Side-chain preferences of a minibinder against an Embleya NUDIX-like protein

The surface covered on this target, a putative MutT/NUDIX-like protein from Embleya, combined several strands, their neighbouring loops and a short stretch of helix. It presented a mix of hydrophobic, polar and charged groups to an 83-residue helical minibinder.

Target sequence: MVMLAVSVIVHDQTNGRVVLLRRGENKAFAPGMWSLPSGKGAPGEPITHTAVRELHEETGVKVEPEALRLVHVTHSAYSPDAPEGFVVLVFAAREWDGEPVNTEPGKHSAVAWVDTDDLPSEFVPSTRYALQRYLAGEYPEVAVDGWGDV

Starting binder: SPDYDVEEFEADRAEFKDILAELERAFAKYKRSGKPEDRAEAREVFLKLHALYGRLTRKYPKAFNFDELEFLFWDDAEDALIN

In silico complex, binder last:
């Protein structure tokens, strides 16, 4: 079974900024790295509802599922939890309610608007790539990972 | 040219992959059984992997990297085995 995951780009086009999270300094792996709001799909949950739920749980930002636009898909050949493959669906939302807050301070050290002209260098690579492609106007796009290296 | 010995890097990466596969198996076993001894075994493998991760990211600060997909698994394992 192929596992589904999501990432969400909340994009304030007028002010040139996106919502990012910073992984907590207490994380065993990649402490302090920046990324997009993200999460795994759940049984019985449509993937657009997963995106809305994870975004709200992590940032307090509210987006209607109908406001999501699919902008990037990464299909990875393998992960430990998904040995038959793993798909990340990256959605963009340009309409939202609320301001981002750190709702999970045990998991994240920061939740913030970040200027698209000043993205942090300590960034999870696949989510950085997807974000950069979207900001360059290169969407929708499908990327693959790990298919030639195994 | 790379700032490291490629053969040494590939050997270190292979060791990391072996321990990661061991963690995958031990964590899956614990998730099926729920037994304390299976949790303890998986936790020992997790700690071994974490120690190796720390050493390799310092040894190869630009070359030894992982992506969001691996972090999702490791975060789940950390939550179950450490917390």
């Amino acid at each position: 079974m192929v596992m589904l995951a999501v990432s969400v780009i909340v994009h304030d086009q007028t002010n040139g900024r996106v919502v990012l999270l910073r992984r907590g300094e207490n994380k065993a792996f990649a402490p302090g790295m920046w990324s997009l709001p993200s999460g795994k799909g759940a049984p019985g949950e449509p993937i657009t509802h997963t995106a809305v739920r994870e975004l709200h749980e992590e940032t307090g930002v509210k987006v209607e599922p109908e406001a999501l636009r699919l902008v990037h898909v990464t299909h990875s050949a393998y992960s430990p939890d998904a040995p038959e493959g793993f798909v990340v669906l990256v959605f963009a939302a340009r309409e939202w309610d609320g301001e981002p807050v750190n709702t999970e301070p045990g998991k994240h050290s920061a939740v913030a608007w970040v200027d698209t002209d000043d993205l942090p260098s300590e960034f999870v690579p696949s989510t950085r790539y997807a974000l950069q492609r979207y900001l360059a106007g290169e969407y929708p796009e499908v990327a693959v990972d790990g298919w030639g290296d195994v | 040219s790379p700032d490291y010995d490629v053969e040494e890097f590939e050997a270190d990466r292979a060791e990391f992959k072996d321990i990661l596969a061991e963690l995958e198996r031990a964590f899956a076993k614990y998730k099926r059984s729920g037994k304390p001894e299976d949790r303890a075994e998986a936790r020992e493998v997790f700690l071994k992997l974490h120690a190796l991760y720390g050493r390799l990211t310092r040894k190869y600060p630009k070359a030894f990297n992982f992506d969001e997909l691996e972090f999702l698994f490791w975060d789940d394992a950390e939550d179950a085995l450490i917390n």

Every structure and binding outcome here came from computation rather than experiment. Each variant added one mutation to the reference, meaning the best design up to that point.

1. The binder mutation p.Phe46Val was predicted to impair binding severely. In helix 2, Phe46 had rested against the target's loop residues Ala28 and Phe29, and the valine variant could not be placed with confidence. Valine was probably too short to replace the ring against that loop.

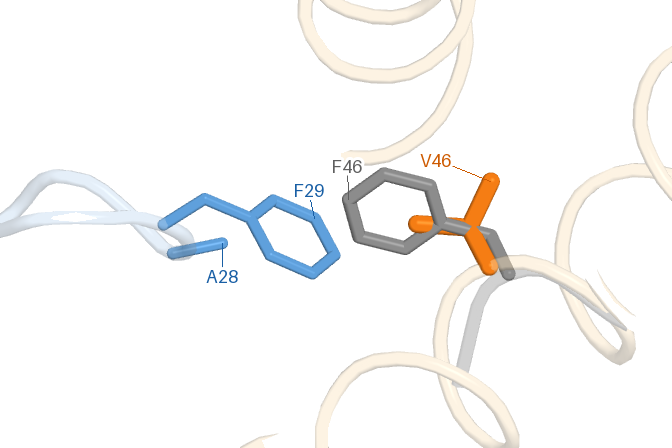
The p.Phe46Val variant laid onto the reference pose, with the old side chain gray, the new one orange, and target Ala28 and Phe29 blue. Each close-up shows one of several predicted models, with close polar atoms joined by dashes; some don't hold up in repeat predictions, and the text doesn't count them.

2. Predicted affinity decreased with p.Glu78Leu in helix 3. The glutamate had contacted target Ala28 and hydrogen-bonded to its backbone. A leucine side chain cannot make that bond, a plausible cause, although there was no reliable pose to inspect.

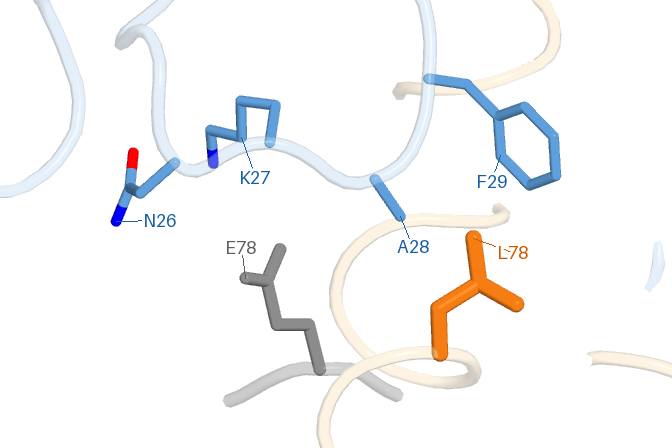
The p.Glu78Leu site with target Asn26, Lys27, Ala28 and Phe29.

3. In the loop before helix 3, p.Phe66Leu left predicted binding about the same. Phenylalanine had only grazed target Pro125, whereas leucine lay against target Phe29. The new contact brought no evident advantage, so Phe66 stayed.

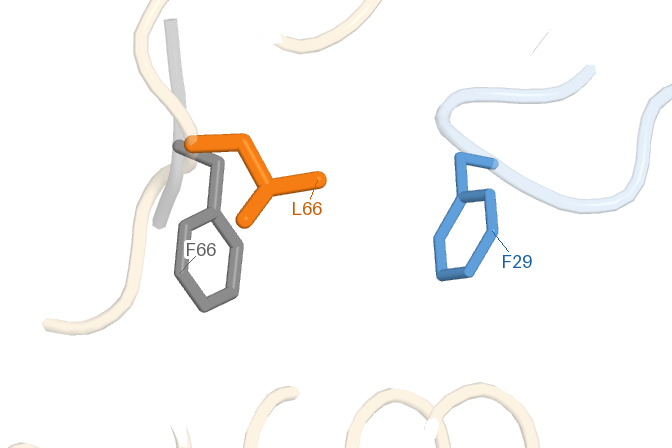
The p.Phe66Leu site with target Phe29.

4. The helix 3 mutation p.Asp76Trp was expected to hurt. Aspartate had sat near target Asp81, an apparently unfavorable pairing of negative charges, yet the tryptophan variant had no dependable pose. The bulky ring may have cost more than removing the repulsion saved.

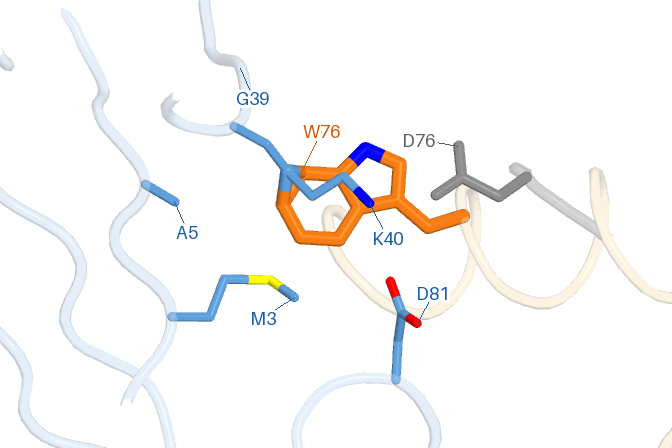
A view of p.Asp76Trp with target residues including Gly39, Lys40 and Asp81.

5. In helix 2, p.His50Phe was predicted to diminish binding. Histidine had touched target Ala28 and Phe29 while hydrogen-bonding to the Ala28 backbone. The variant's placement was uncertain, but phenylalanine keeps a ring and lacks the polar nitrogens, suggesting that the hydrogen bond mattered.

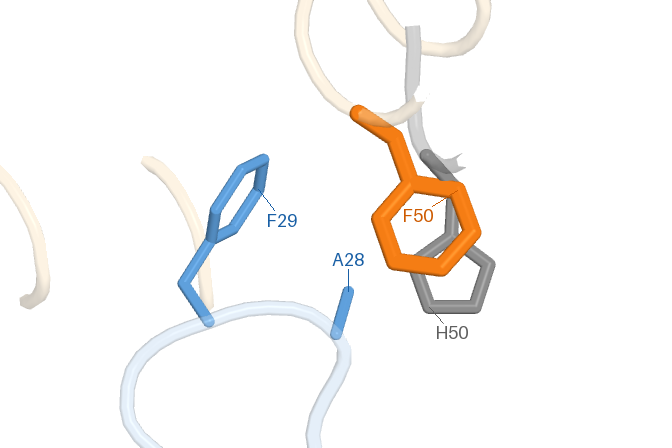
A view of p.His50Phe beside target Ala28 and Phe29.

6. Predicted affinity increased with p.Glu68Leu, which became the reference. Early in helix 3, glutamate had only brushed target Ser35, Ser38, Val124, Ser126 and Thr127. Leucine settled against Val88 and Thr127, whose methyl groups probably suited it better than they did a charge. Elsewhere, binder Asp75 and Glu78 gained salt bridges to target Lys27, binder Leu69 reached target Ser79, and binder Asp67 no longer lay near the like charge of target Asp145.

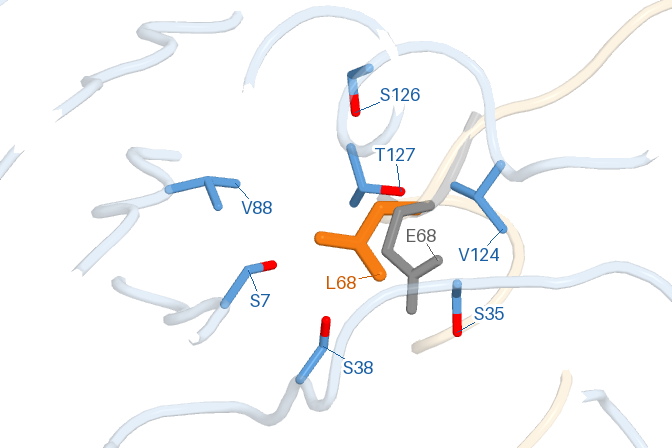
The p.Glu68Leu site among target residues including Ser38, Val88, Val124 and Thr127.

7. Next door, p.Leu69Ser was expected to hurt greatly. Leucine had covered target Ser79 and Phe86, and no convincing bound arrangement emerged with serine. In this background, the binder seemed to depend on that nonpolar contact.

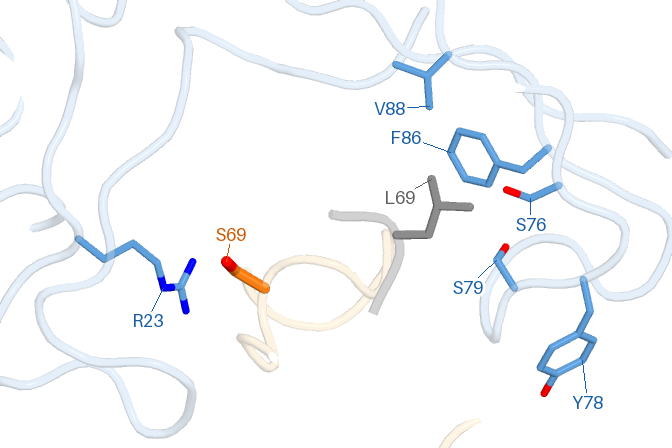
The p.Leu69Ser variant laid onto the reference pose, near target Tyr78, Ser79, Phe86 and Val88.

8. In helix 1, p.Glu24Gly was predicted to improve binding and was carried forward. Glutamate had leaned on target Pro80, which glycine scarcely reached. Binder Glu70 also lost contact with Pro80, and binder Phe71 with target Phe29. These losses did not explain the gain, especially as glycine usually destabilizes helices.

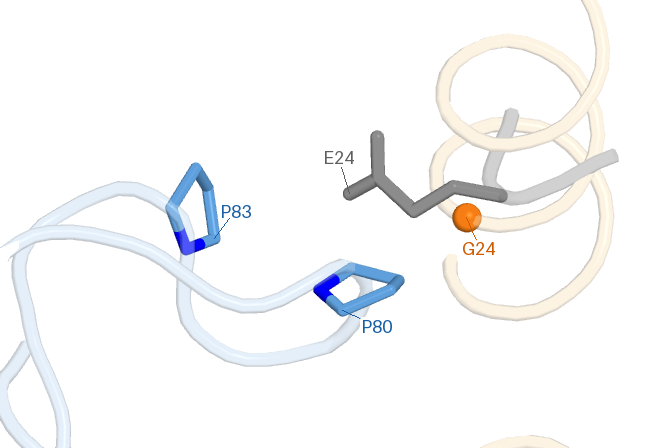
The p.Glu24Gly site with target Pro80 and Pro83.

9. With p.Phe73Ile in helix 3, predicted affinity decreased sharply. The ring had lain across target Pro80 and Asp81, while isoleucine kept Asp81 and traded Pro80 for target Met3. Among other shifts, binder Leu69 lost target Ser79. Aromatic rings stack well on proline, so losing that pairing may have outweighed the contacts gained by binder Leu68 and Phe71.

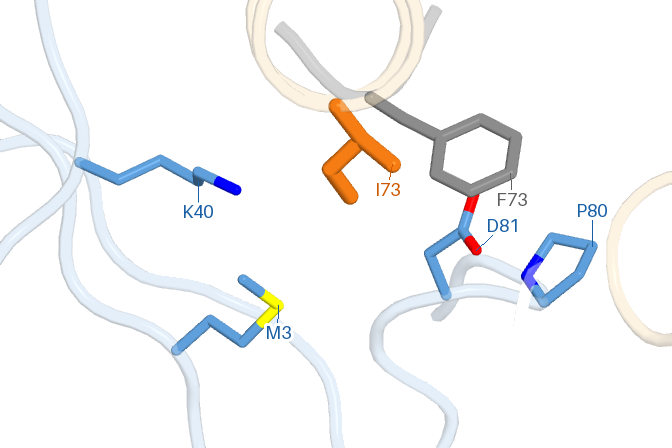
A view of p.Phe73Ile with target Met3, Lys40, Pro80 and Asp81.

10. The adjacent mutation, p.Trp74Leu, was expected to help and joined the reference. Both side chains contacted target Phe29, but with leucine present, binder Phe16 and Phe66 reached it too. The smaller residue perhaps let them close around the target ring, offsetting a lost salt bridge between binder Asp79 and target Lys107.

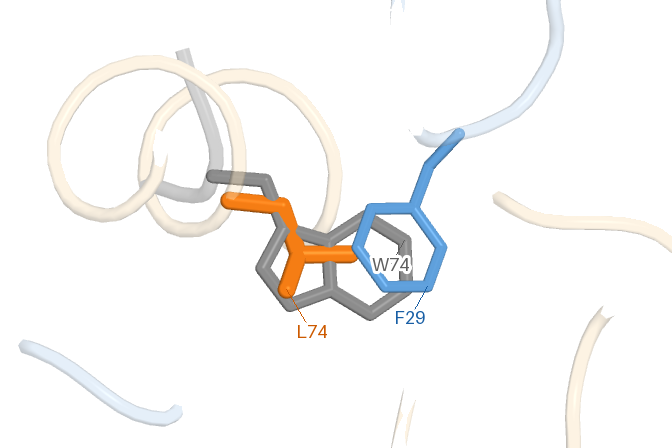
A view of p.Trp74Leu beside target Phe29.

11. Also in helix 3, p.Phe71Ile was predicted to boost binding, and it was kept. Phenylalanine had touched target Arg23, Ala30, Met33 and Val124, of which isoleucine retained Ala30 and Val124. Meanwhile, binder Tyr53 gained target Pro31, and binder Phe66 gained Ala30. A compact hydrophobic residue may have allowed a closer fit along this target loop.

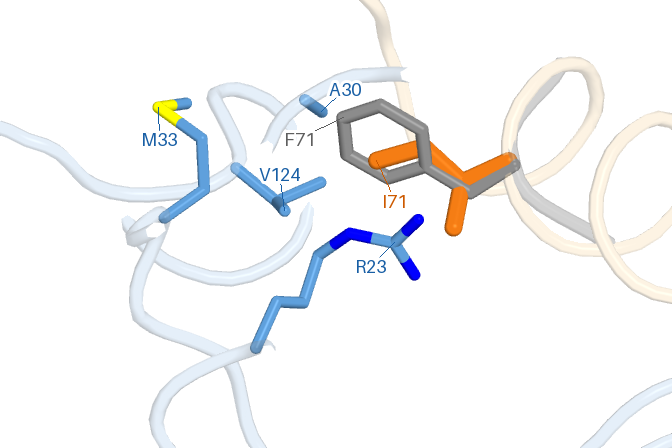
The p.Phe71Ile site with target Arg23, Ala30, Met33 and Val124.

12. In helix 2, p.Tyr53His was predicted to impair binding. Tyrosine had spanned target Phe29 and Pro31 and hydrogen-bonded to the backbone of target Ala30. Histidine retained only Phe29, which binder Phe16 stopped touching. The shorter side chain probably could not reach as far as the tyrosine hydroxyl.

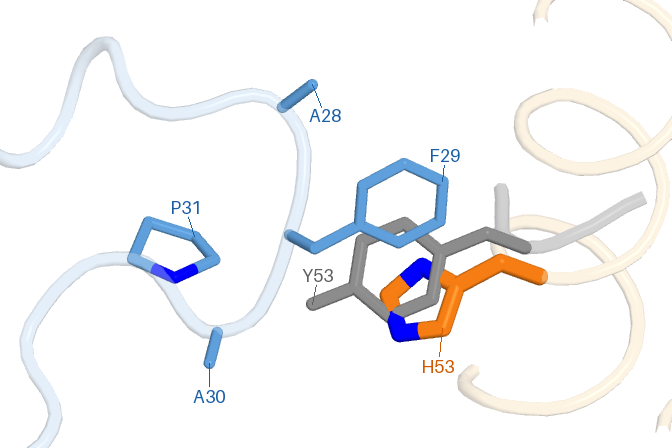
The p.Tyr53His site with target Ala28, Phe29, Ala30 and Pro31.

13. Made again on the current reference, p.Leu69Ser left predicted affinity essentially unchanged and was not adopted. Serine kept target Phe86 but lost Ser79, while binder Asp67 left target Pro125 and approached target Asp145. The contrast with variant 7 suggested that the mutations since accepted at positions 24, 74 and 71 had reduced reliance on Leu69, though none could be singled out.

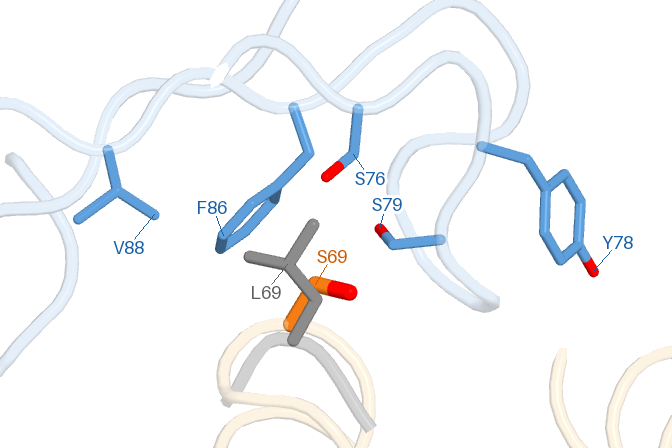
A view of p.Leu69Ser with target Ser76, Tyr78, Ser79, Phe86 and Val88.

14. At the same position, p.Leu69Glu was expected neither to help nor to hurt, so leucine remained. Glutamate preserved the contacts with target Ser79 and Phe86, presumably through its methylene groups, and binder Leu72 gained target Gly39. The new negative charge lay near target Asp145 without an evident net cost.

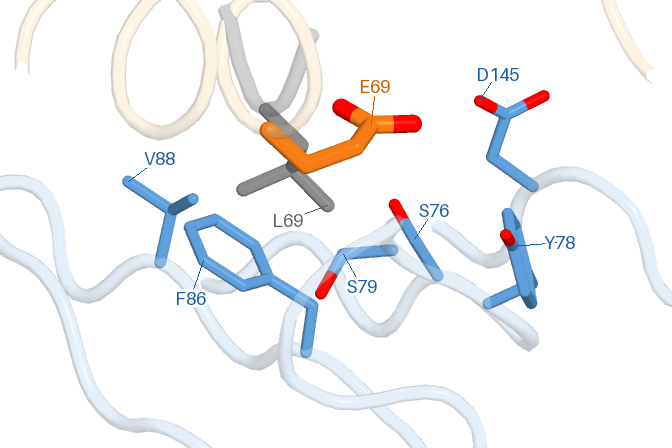
A view of p.Leu69Glu with target residues including Ser79, Phe86 and Asp145.

15. Predicted binding held steady with p.Lys17Leu in helix 1, and the mutation was not kept. Neither side chain made consistent contact with the target, which fitted the lack of an effect.

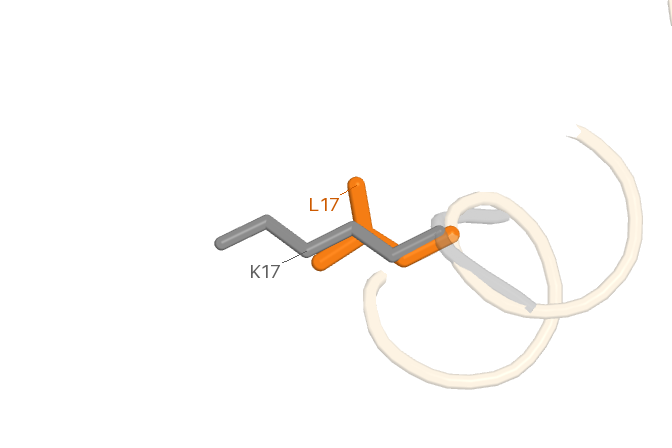
The p.Lys17Leu site, with no target residue close enough to draw.

16. The mutation p.Tyr53Leu was predicted to diminish binding greatly. Like histidine, leucine kept target Phe29 but lost Pro31 and the Ala30 hydrogen bond, and binder Phe16 again lost Phe29. A new contact between binder Ile71 and target Arg23 did not compensate. Leucine's lack of a flat ring might explain why it fared worse than histidine.

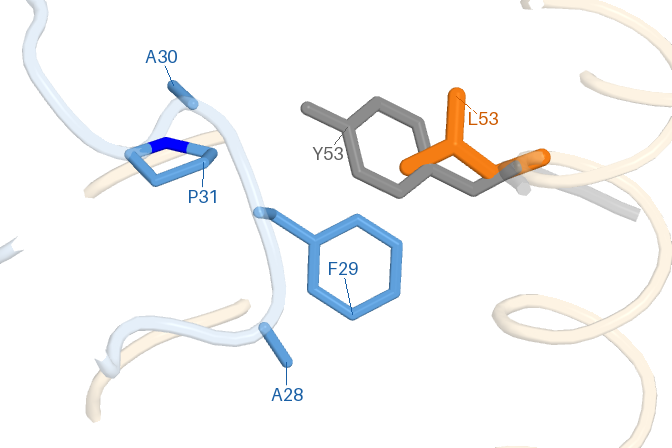
The p.Tyr53Leu site with target Ala28, Phe29, Ala30 and Pro31.

The best design overall was variant 11, carrying p.Glu24Gly, p.Glu68Leu, p.Phe71Ile and p.Trp74Leu. Its predicted binding was far better than that of the start, and its interface was modelled with confidence.

Final binder: SPDYDVEEFEADRAEFKDILAELGRAFAKYKRSGKPEDRAEAREVFLKLHALYGRLTRKYPKAFNFDLLEILFLDDAEDALIN

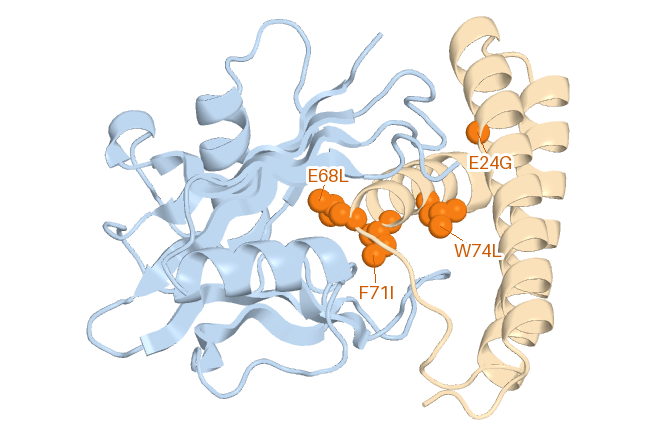
The whole final complex, with the target pale blue, the binder pale orange and the side chains that differ from the start as orange spheres.

The predictions favored a binder that enclosed target Phe29 and hydrogen-bonded to the backbone on either side of it. That meant an aromatic ring at binder position 46, polar rings at His50 and Tyr53, and Glu78, which also paired with target Lys27. In helix 3, they favored compact hydrophobic side chains: Leu68 against target Val88 and Thr127, Ile71 against target Ala30 and Val124, and Leu74 against Phe29. Binder Phe73 did better as an aromatic over target Pro80, and glycine beat glutamate at position 24 for unclear reasons. In the final model, binder Asp75 formed salt bridges with target Arg23 and Lys27, and binder Asp76 with target Lys40.

The predictions argued against shrinking binder residues 46, 53 or 73, removing the hydrogen-bonding groups at 50 or 78, leaving glutamate at 68, or placing large aromatics at 71, 74 or 76. Position 69 tolerated polar residues in the later background, but serine had been costly earlier, so that tolerance would need checking in any new design.